The target is a histidine kinase from Sphingomonas, or possibly a single domain of one. Its binding site is a helix that mixes hydrophobic and acidic side chains, together with a neighboring strand.

Target sequence: MCHALVIEDDWLIADHIICLIEQAGATSIAQADTQDAAIEQARHRRPDIIVSDVKLLEGTGPAAVQRILSQYGDLPVIFVTGTPEDCIPFAPPMVILNKPVNDAVVVDTFRRLAPR

Starting minibinder, 71 residues: QNGSRPAVEAGIGRLLAFARRDGFGRPARLVDRIRLSNLSPEEKLARLRWIGRDHPEFYRRYMEYRVAASR

Predicted complex (target, then binder):
Amino acid sequence: MCHALVIEDDWLIADHIICLIEQAGATSIAQADTQDAAIEQARHRRPDIIVSDVKLLEGTGPAAVQRILSQYGDLPVIFVTGTPEDCIPFAPPMVILNKPVNDAVVVDTFRRLAPR
Amino acid sequence: QNGSRPAVEAGIGRLLAFARRDGFGRPARLVDRIRLSNLSPEEKLARLRWIGRDHPEFYRRYMEYRVAASR
């Protein structure tokens, strides 16, 4: 069982990410399009892994992730972003993937980081 | 972007199947027109974003559908 939180405000990108991580082994998905929505989704059900954009129209992925990690301890995080320079390092495990991403790299990274 | 042609075509297929299942007739026709076009993957994504702007309930309902199967 692997519950993934997808933090992405472009729903086309979110849909694509969901497709890839379901292929990679996610068994349930929560999606959030804002920083506050991401924090609420994590409160409703703790994620086993987070896949997040960096910039959001409301808030940022890193700020949401920082809050979630402070509440639940270290979780695997994959950032998928066109602005990798805006990522703040988090405690491992964390990986930054640049857009446009290679689908196989997303799948392989998720498989490597997701708990069994 | 998420921009290889096979990935874009698979996404369009999911959108079209959902639109037909839930009776979104006009978004279904627009997505199908994009599917059948000779547009590049980047151009197809841009047109899909235009549909999302003009039909925001369609894409909100689609995203709810996508995540509802995950329990």

The binder meets Trp11, Leu12, Asp15 and Glu22 along the target's helix, Asp10 just before it, and Ile29 and Gln31 on the strand. All the structures and binding changes here are computed from predicted interfaces, not measured. Each mutant is made from the best design so far, called the working design, and compared with it.

What happens when the binder's Arg71, a loop residue that only grazes the target's Thr27, changes to Tyr?

Result: The predicted effect is neutral, so the starting sequence remains the working design. Tyr71 finds no lasting contact, and the arginine had little to lose.

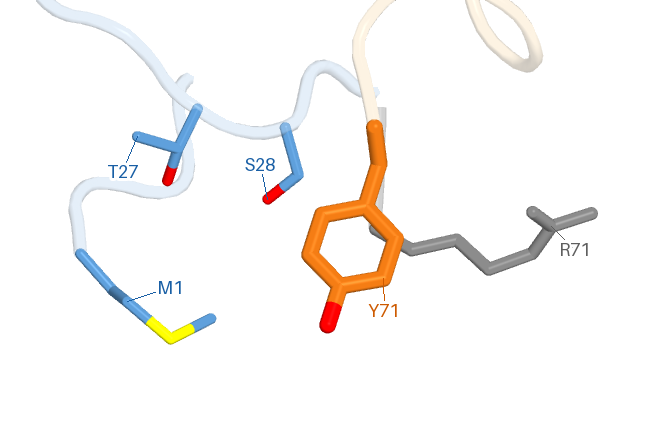
Arg71 to Tyr, with the old side chain overlaid in gray, the new one in orange, and the target's Met1, Thr27 and Ser28 in blue. Dashes in these pictures mark polar contacts in a single prediction; the discussion ignores those that don't recur across predictions.

The binder's Tyr62, in helix 4, rests against the target's Trp11 and Asp15 and hydrogen bonds to the latter. What does Tyr62 to Lys do?

Result: The mutation is computed to be strongly unfavorable, and no reliable bound arrangement emerges. Lysine could in principle pair with the aspartate, but it probably cannot replace a ring that both packs and positions a hydrogen bond.

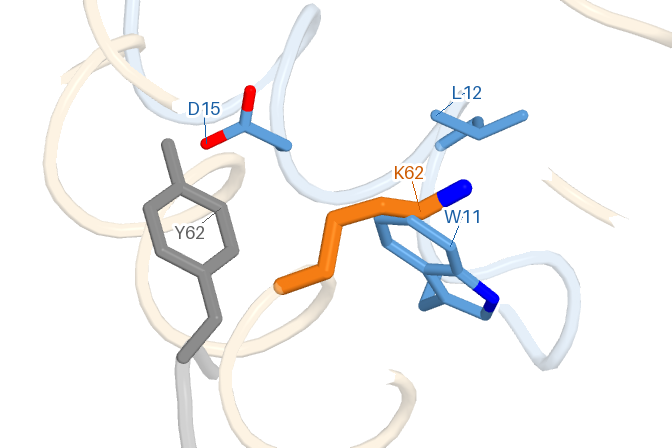
Tyr62 to Lys, overlaid on the earlier pose beside the target's Trp11, Leu12 and Asp15.

Next door, the binder's Met63 nestles among the target's Trp11, Ala14, Asp15 and Gln31. How does Met63 to Gln fare?

Result: The predicted effect is strongly negative, leaving the binder's placement uncertain. Glutamine has a similar length, which suggests that the trouble is its polar amide in a partly hydrophobic spot.

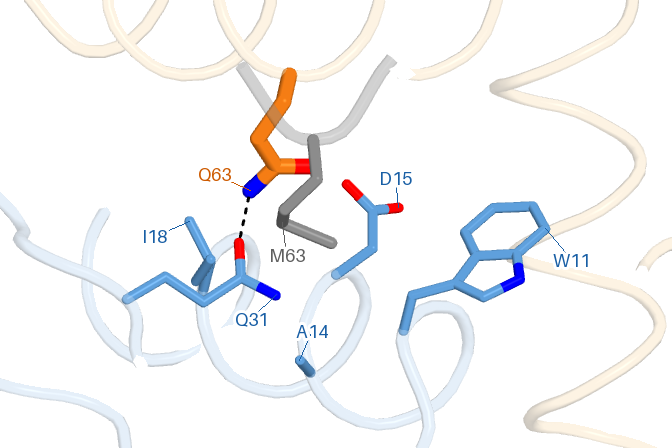
Met63 to Gln among the target's Trp11, Ala14, Asp15, Ile18 and Gln31.

In the binder's helix 3, Leu45 just brushes the target's Leu12. What about Leu45 to Lys?

Result: This is computed to be highly unfavorable, with no dependable model of the complex. So faint a contact hardly explains the loss, though a charge here may disturb the binder's own packing.

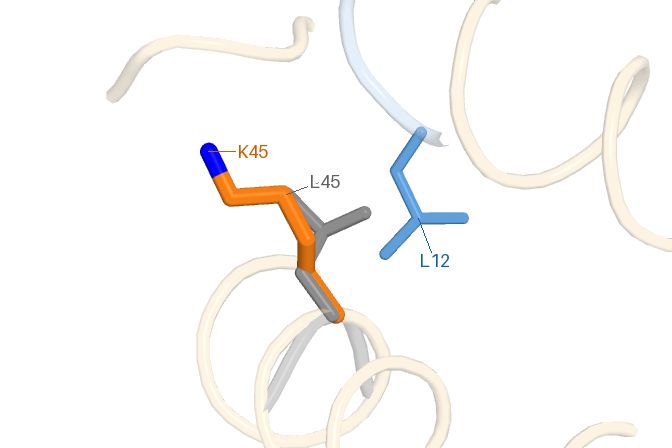
Leu45 to Lys, overlaid on the earlier pose near the target's Leu12.

What if the binder's Met63, in contact with the target's Trp11, Ala14, Asp15 and Gln31, changes to Val?

Result: The predicted effect is large and negative, and the binder cannot be placed with confidence. Valine is hydrophobic, but it is probably too short for the space, and its branching suits a helix less well.

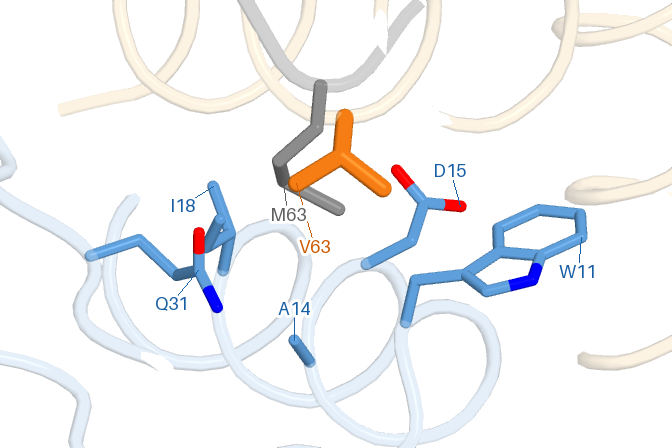
Met63 to Val, overlaid on the earlier pose with the target's Trp11, Ala14, Asp15, Ile18 and Gln31.

How does Met63 to Glu do against the same target residues?

Result: It is computed to be strongly unfavorable, without a trustworthy pose. Glutamate would give up hydrophobic contact and bring a negative charge near the target's Asp15, a likely source of repulsion.

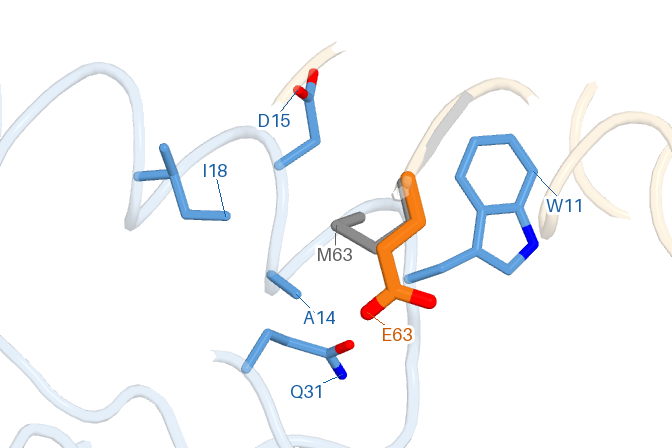
Met63 to Glu, overlaid on the earlier pose with the target's Trp11, Ala14, Asp15, Ile18 and Gln31.

And Met63 to Trp, on that same patch?

Result: The predicted effect is again strongly negative, and the pose is uncertain. The rigid double ring may be too bulky for a space that methionine can bend to fit.

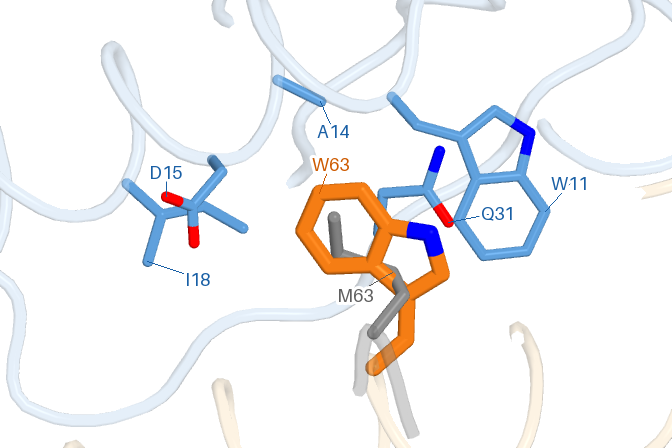
Met63 to Trp among the target's Trp11, Ala14, Asp15, Ile18 and Gln31.

Arg66, in the binder's helix 4, forms salt bridges with the target's Asp15 and Glu22, hydrogen bonds to the Asp15 backbone and leans on Ile18. What follows from Arg66 to Ala?

Result: The change is computed to be very unfavorable, and no convincing complex appears. A methyl group has neither charge nor reach, so those interactions presumably vanish together.

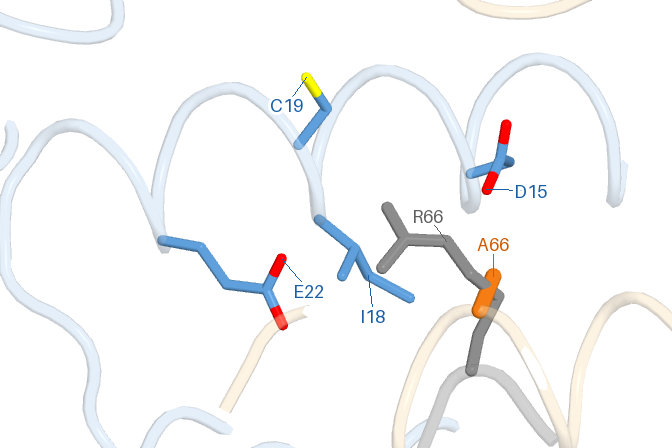
Arg66 to Ala, overlaid on the earlier pose facing the target's Asp15, Ile18, Cys19 and Glu22.

From helix 3, the binder's Arg49 makes a salt bridge with the target's Asp10 and lies against Leu12. What does Arg49 to Met do?

Result: Its predicted effect is strongly negative, with no reliable docking. Methionine can mimic arginine's hydrophobic stem, which points to the charged tip as the missing piece.

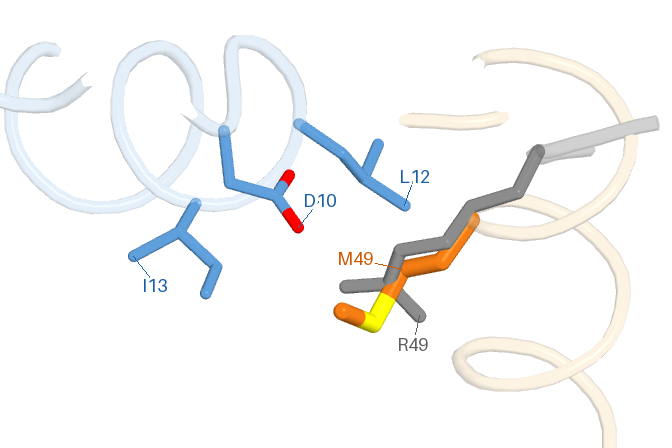
Arg49 to Met near the target's Asp10, Leu12 and Ile13.

The binder's Gly11, in helix 1, makes only glancing contact with the target's Asp15. How does Gly11 to Leu fare?

Result: The predicted effect is strongly positive, and this mutant becomes the working design. Leu11 lightly touches the target's Trp11, Leu12 and Asp15. Elsewhere, the binder's Gln1 gains a backbone hydrogen bond to the target's Asp103, while Leu48 leaves the target's Leu12. These modest contacts do not fully explain the gain; leucine may also steady the helix, since glycine is a poor helix former.

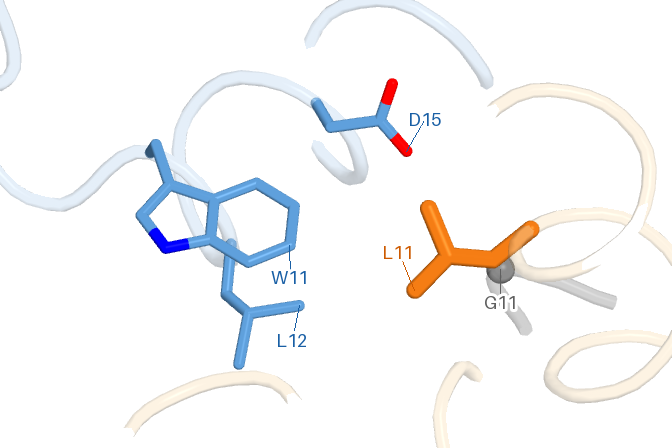
Gly11 to Leu beside the target's Trp11, Leu12 and Asp15.

One turn along, the binder's Arg14 forms a salt bridge with the target's Asp15. What about Arg14 to Leu?

Result: It is computed to be highly unfavorable, leaving the bound pose in doubt. Leucine cannot pair with an acid, and that lost pairing is the likely cost.

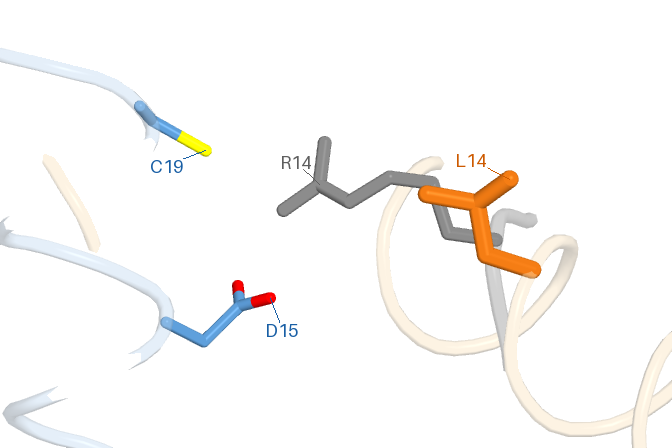
Arg14 to Leu near the target's Asp15 and Cys19.

Gln1, in the binder's opening loop, has that backbone hydrogen bond to the target's Asp103. What happens with Gln1 to Tyr?

Result: The predicted effect is negative. Tyr1 trades the bond for packing against the target's Leu12 and His16. The binder's Asn2 now bonds to Asp103, and its Leu45 settles against Leu12. The contacts offer no clear reason for the decline.

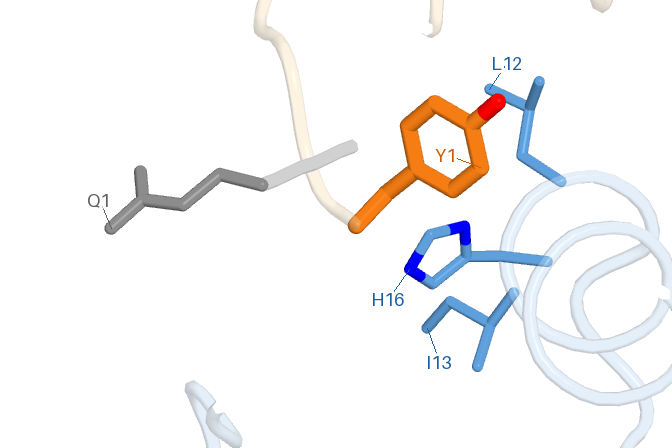
Gln1 to Tyr, with the old binder overlaid, near the target's Leu12, Ile13 and His16.

What if the binder's Leu11, lightly touching the target's Trp11, Leu12 and Asp15, changes to Arg?

Result: This is computed to be strongly unfavorable. Arg11 gains a salt bridge with the target's Asp15 and a hydrogen bond to the backbone of Leu12, a residue the binder's Leu45 and Leu48 now pack against. However, Gln1 loses its bond, and Arg66 comes off the target's Ile18. Another arginine may crowd an aspartate already served by Arg14 and Arg66.

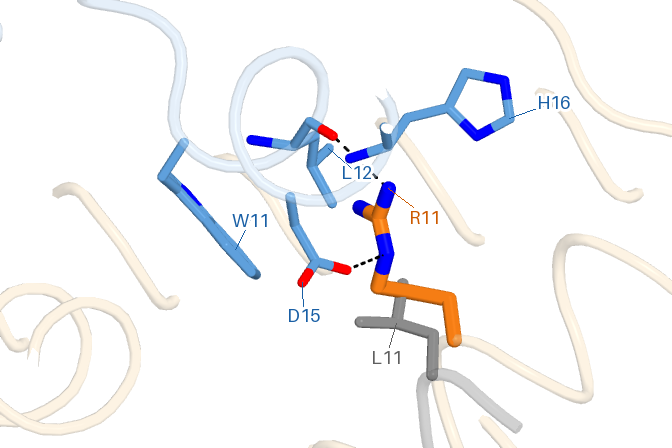
Leu11 to Arg beside the target's Trp11, Leu12, Asp15 and His16.

How does the design respond when the binder's Arg14, paired with the target's Asp15, changes to Trp?

Result: The predicted effect is negative. Trp14 holds no stable contact, and the binder's Ser70 shifts its hydrogen bond from the target's Ile29 backbone to Glu22. As with leucine, the missing salt bridge is the probable cause.

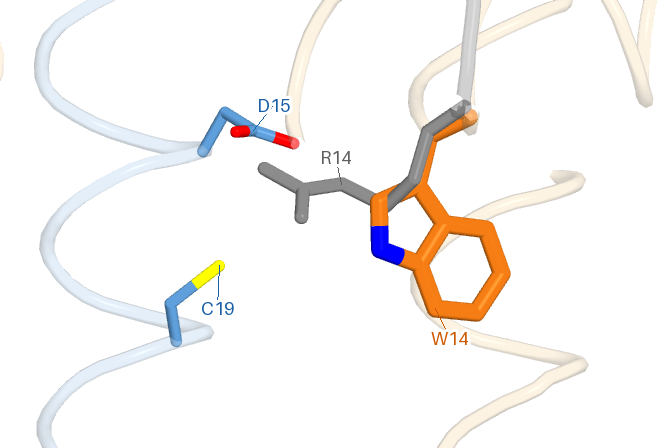
Arg14 to Trp near the target's Asp15 and Cys19.

In the working design, Leu48 of helix 3 sits against the target's Trp11. What does Leu48 to Gln do?

Result: It is computed to be roughly neutral, and leucine stays. Gln48 keeps the contact, suggesting that this position tolerates some polarity. The binder's Leu45 gains packing with the target's Leu12, while Gln1 loses its hydrogen bond.

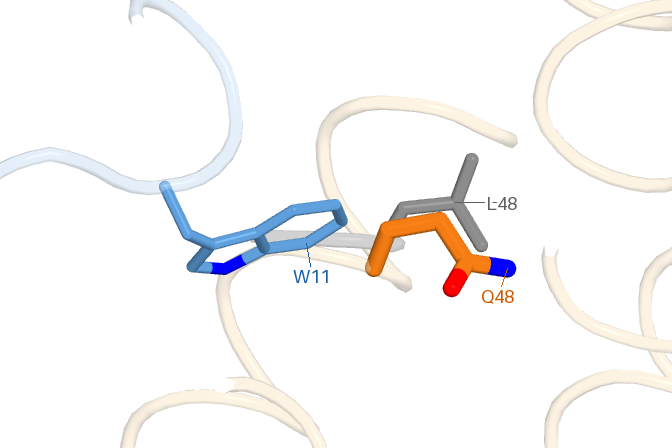
Leu48 to Gln beside the target's Trp11.

Ser70, in the binder's tail loop, touches the target's Ile29 and hydrogen bonds to its backbone. What comes of Ser70 to Pro?

Result: The mutation is computed to be favorable and joins Leu11 in the working design. Pro70 has no persistent target contact, but the binder's Arg71 now lies against the target's Glu22 and Thr27, forming a salt bridge with the glutamate. Proline's restricted backbone may steer its neighbor into place.

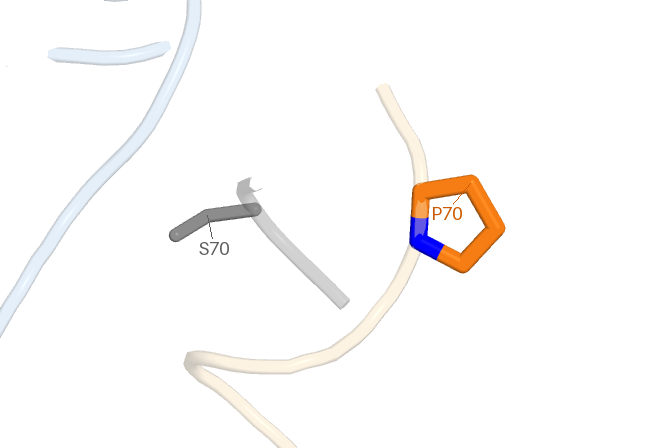
Ser70 to Pro, with the old binder overlaid on the new pose.

The binder's Arg66 still bridges the target's Asp15 and Glu22 and contacts Ile18. How does Arg66 to Val fare?

Result: The predicted effect is strongly negative, with no dependable pose. Like alanine, valine is short and uncharged, reinforcing the inference that this position needs to reach both acids.

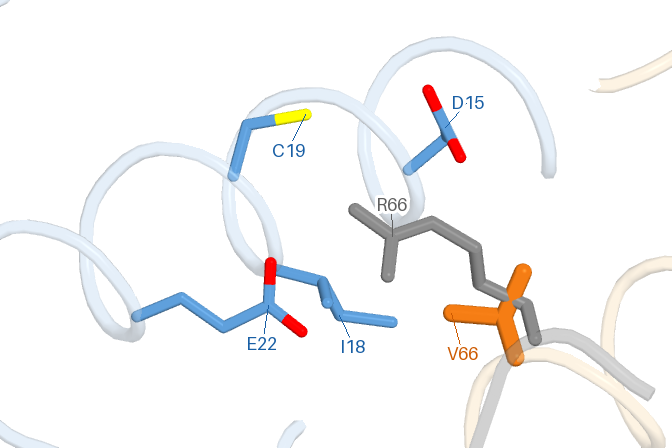
Arg66 to Val, overlaid on the earlier pose facing the target's Asp15, Ile18, Cys19 and Glu22.

Tyr59, in the binder's helix 4, rests on the target's Trp11. What about Tyr59 to Lys?

Result: The predicted effect is positive, and Lys59 enters the working design. It still contacts Trp11, plausibly because lysine's long stem and positive tip both suit an aromatic face. The binder's Leu11 now packs against the target's Leu12, Arg66 regains its hydrogen bond to the target's Asp15 backbone, and Met63 loses touch with the target's Ala14. That resettling may contribute too.

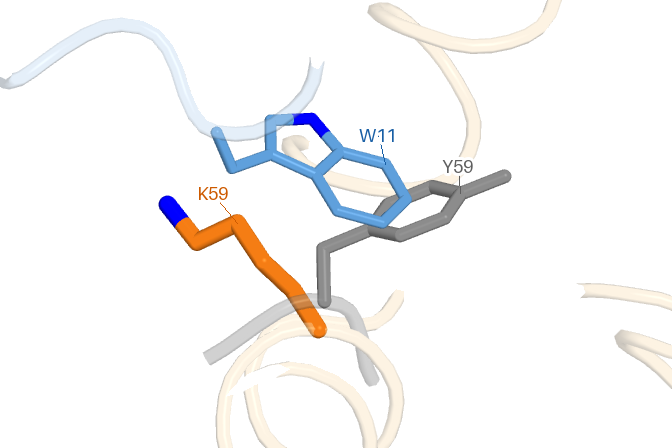
Tyr59 to Lys beside the target's Trp11.

With the binder's Met63 now contacting the target's Trp11 and Gln31, what does Met63 to Gln do in this setting?

Result: It is computed to be unfavorable, so methionine stays. Gln63 keeps the Trp11 contact but loses Gln31, while the binder's Arg66 adds packing against the target's Asp15. The penalty is smaller than before, perhaps because the rest of the interface now holds the pose better.

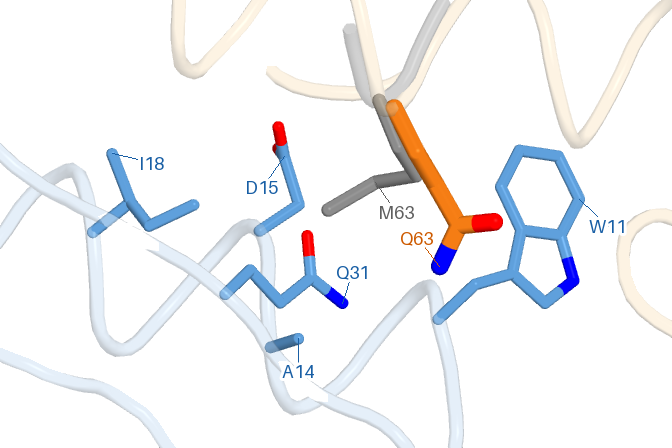
Met63 to Gln with the target's Trp11, Ala14, Asp15, Ile18 and Gln31.

The best design overall carries Gly11 to Leu, Tyr59 to Lys and Ser70 to Pro. It is computed to be far more favorable than the start, and its interface is predicted with confidence.

Final sequence: QNGSRPAVEALIGRLLAFARRDGFGRPARLVDRIRLSNLSPEEKLARLRWIGRDHPEFKRRYMEYRVAAPR

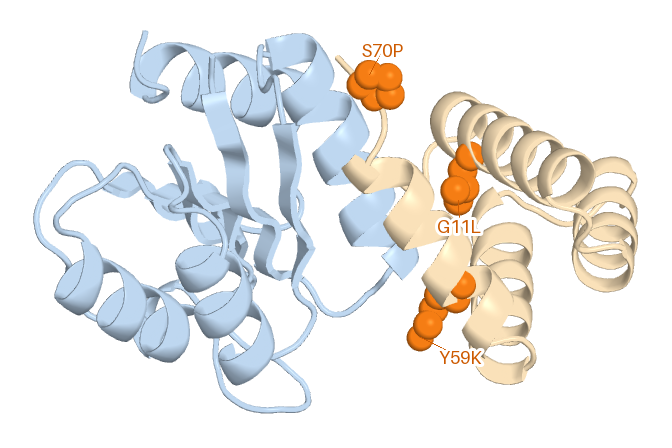
The whole final complex, with the target in pale blue, the binder in pale orange and the side chains that differ from the start as orange spheres.

For this target, the predictions favor a binder that covers Trp11 and Leu12 while pairing arginines with the surrounding acids. The binder's Arg49 meets the target's Asp10, Arg14 meets Asp15, and Arg66 spans Asp15 and Glu22. Around the target's Trp11, they favor an aromatic hydrogen bond donor at binder position 62 and flexible, hydrophobic methionine at 63. Lysine is preferred to tyrosine at 59, while 48 accepts leucine or glutamine. Leucine does best of the residues tried at binder position 11, and proline is preferred at 70, where it may help Arg71 reach the target's Glu22.

The predictions argue against uncharged replacements for the binder's Arg14, Arg49 and Arg66, against lysine at 45 or 62, and against polar, shorter or bulkier side chains at 63. They also caution against judging a mutation by its new contacts alone: arginine at 11 and tyrosine at 1 both make some, yet both are computed to be unfavorable.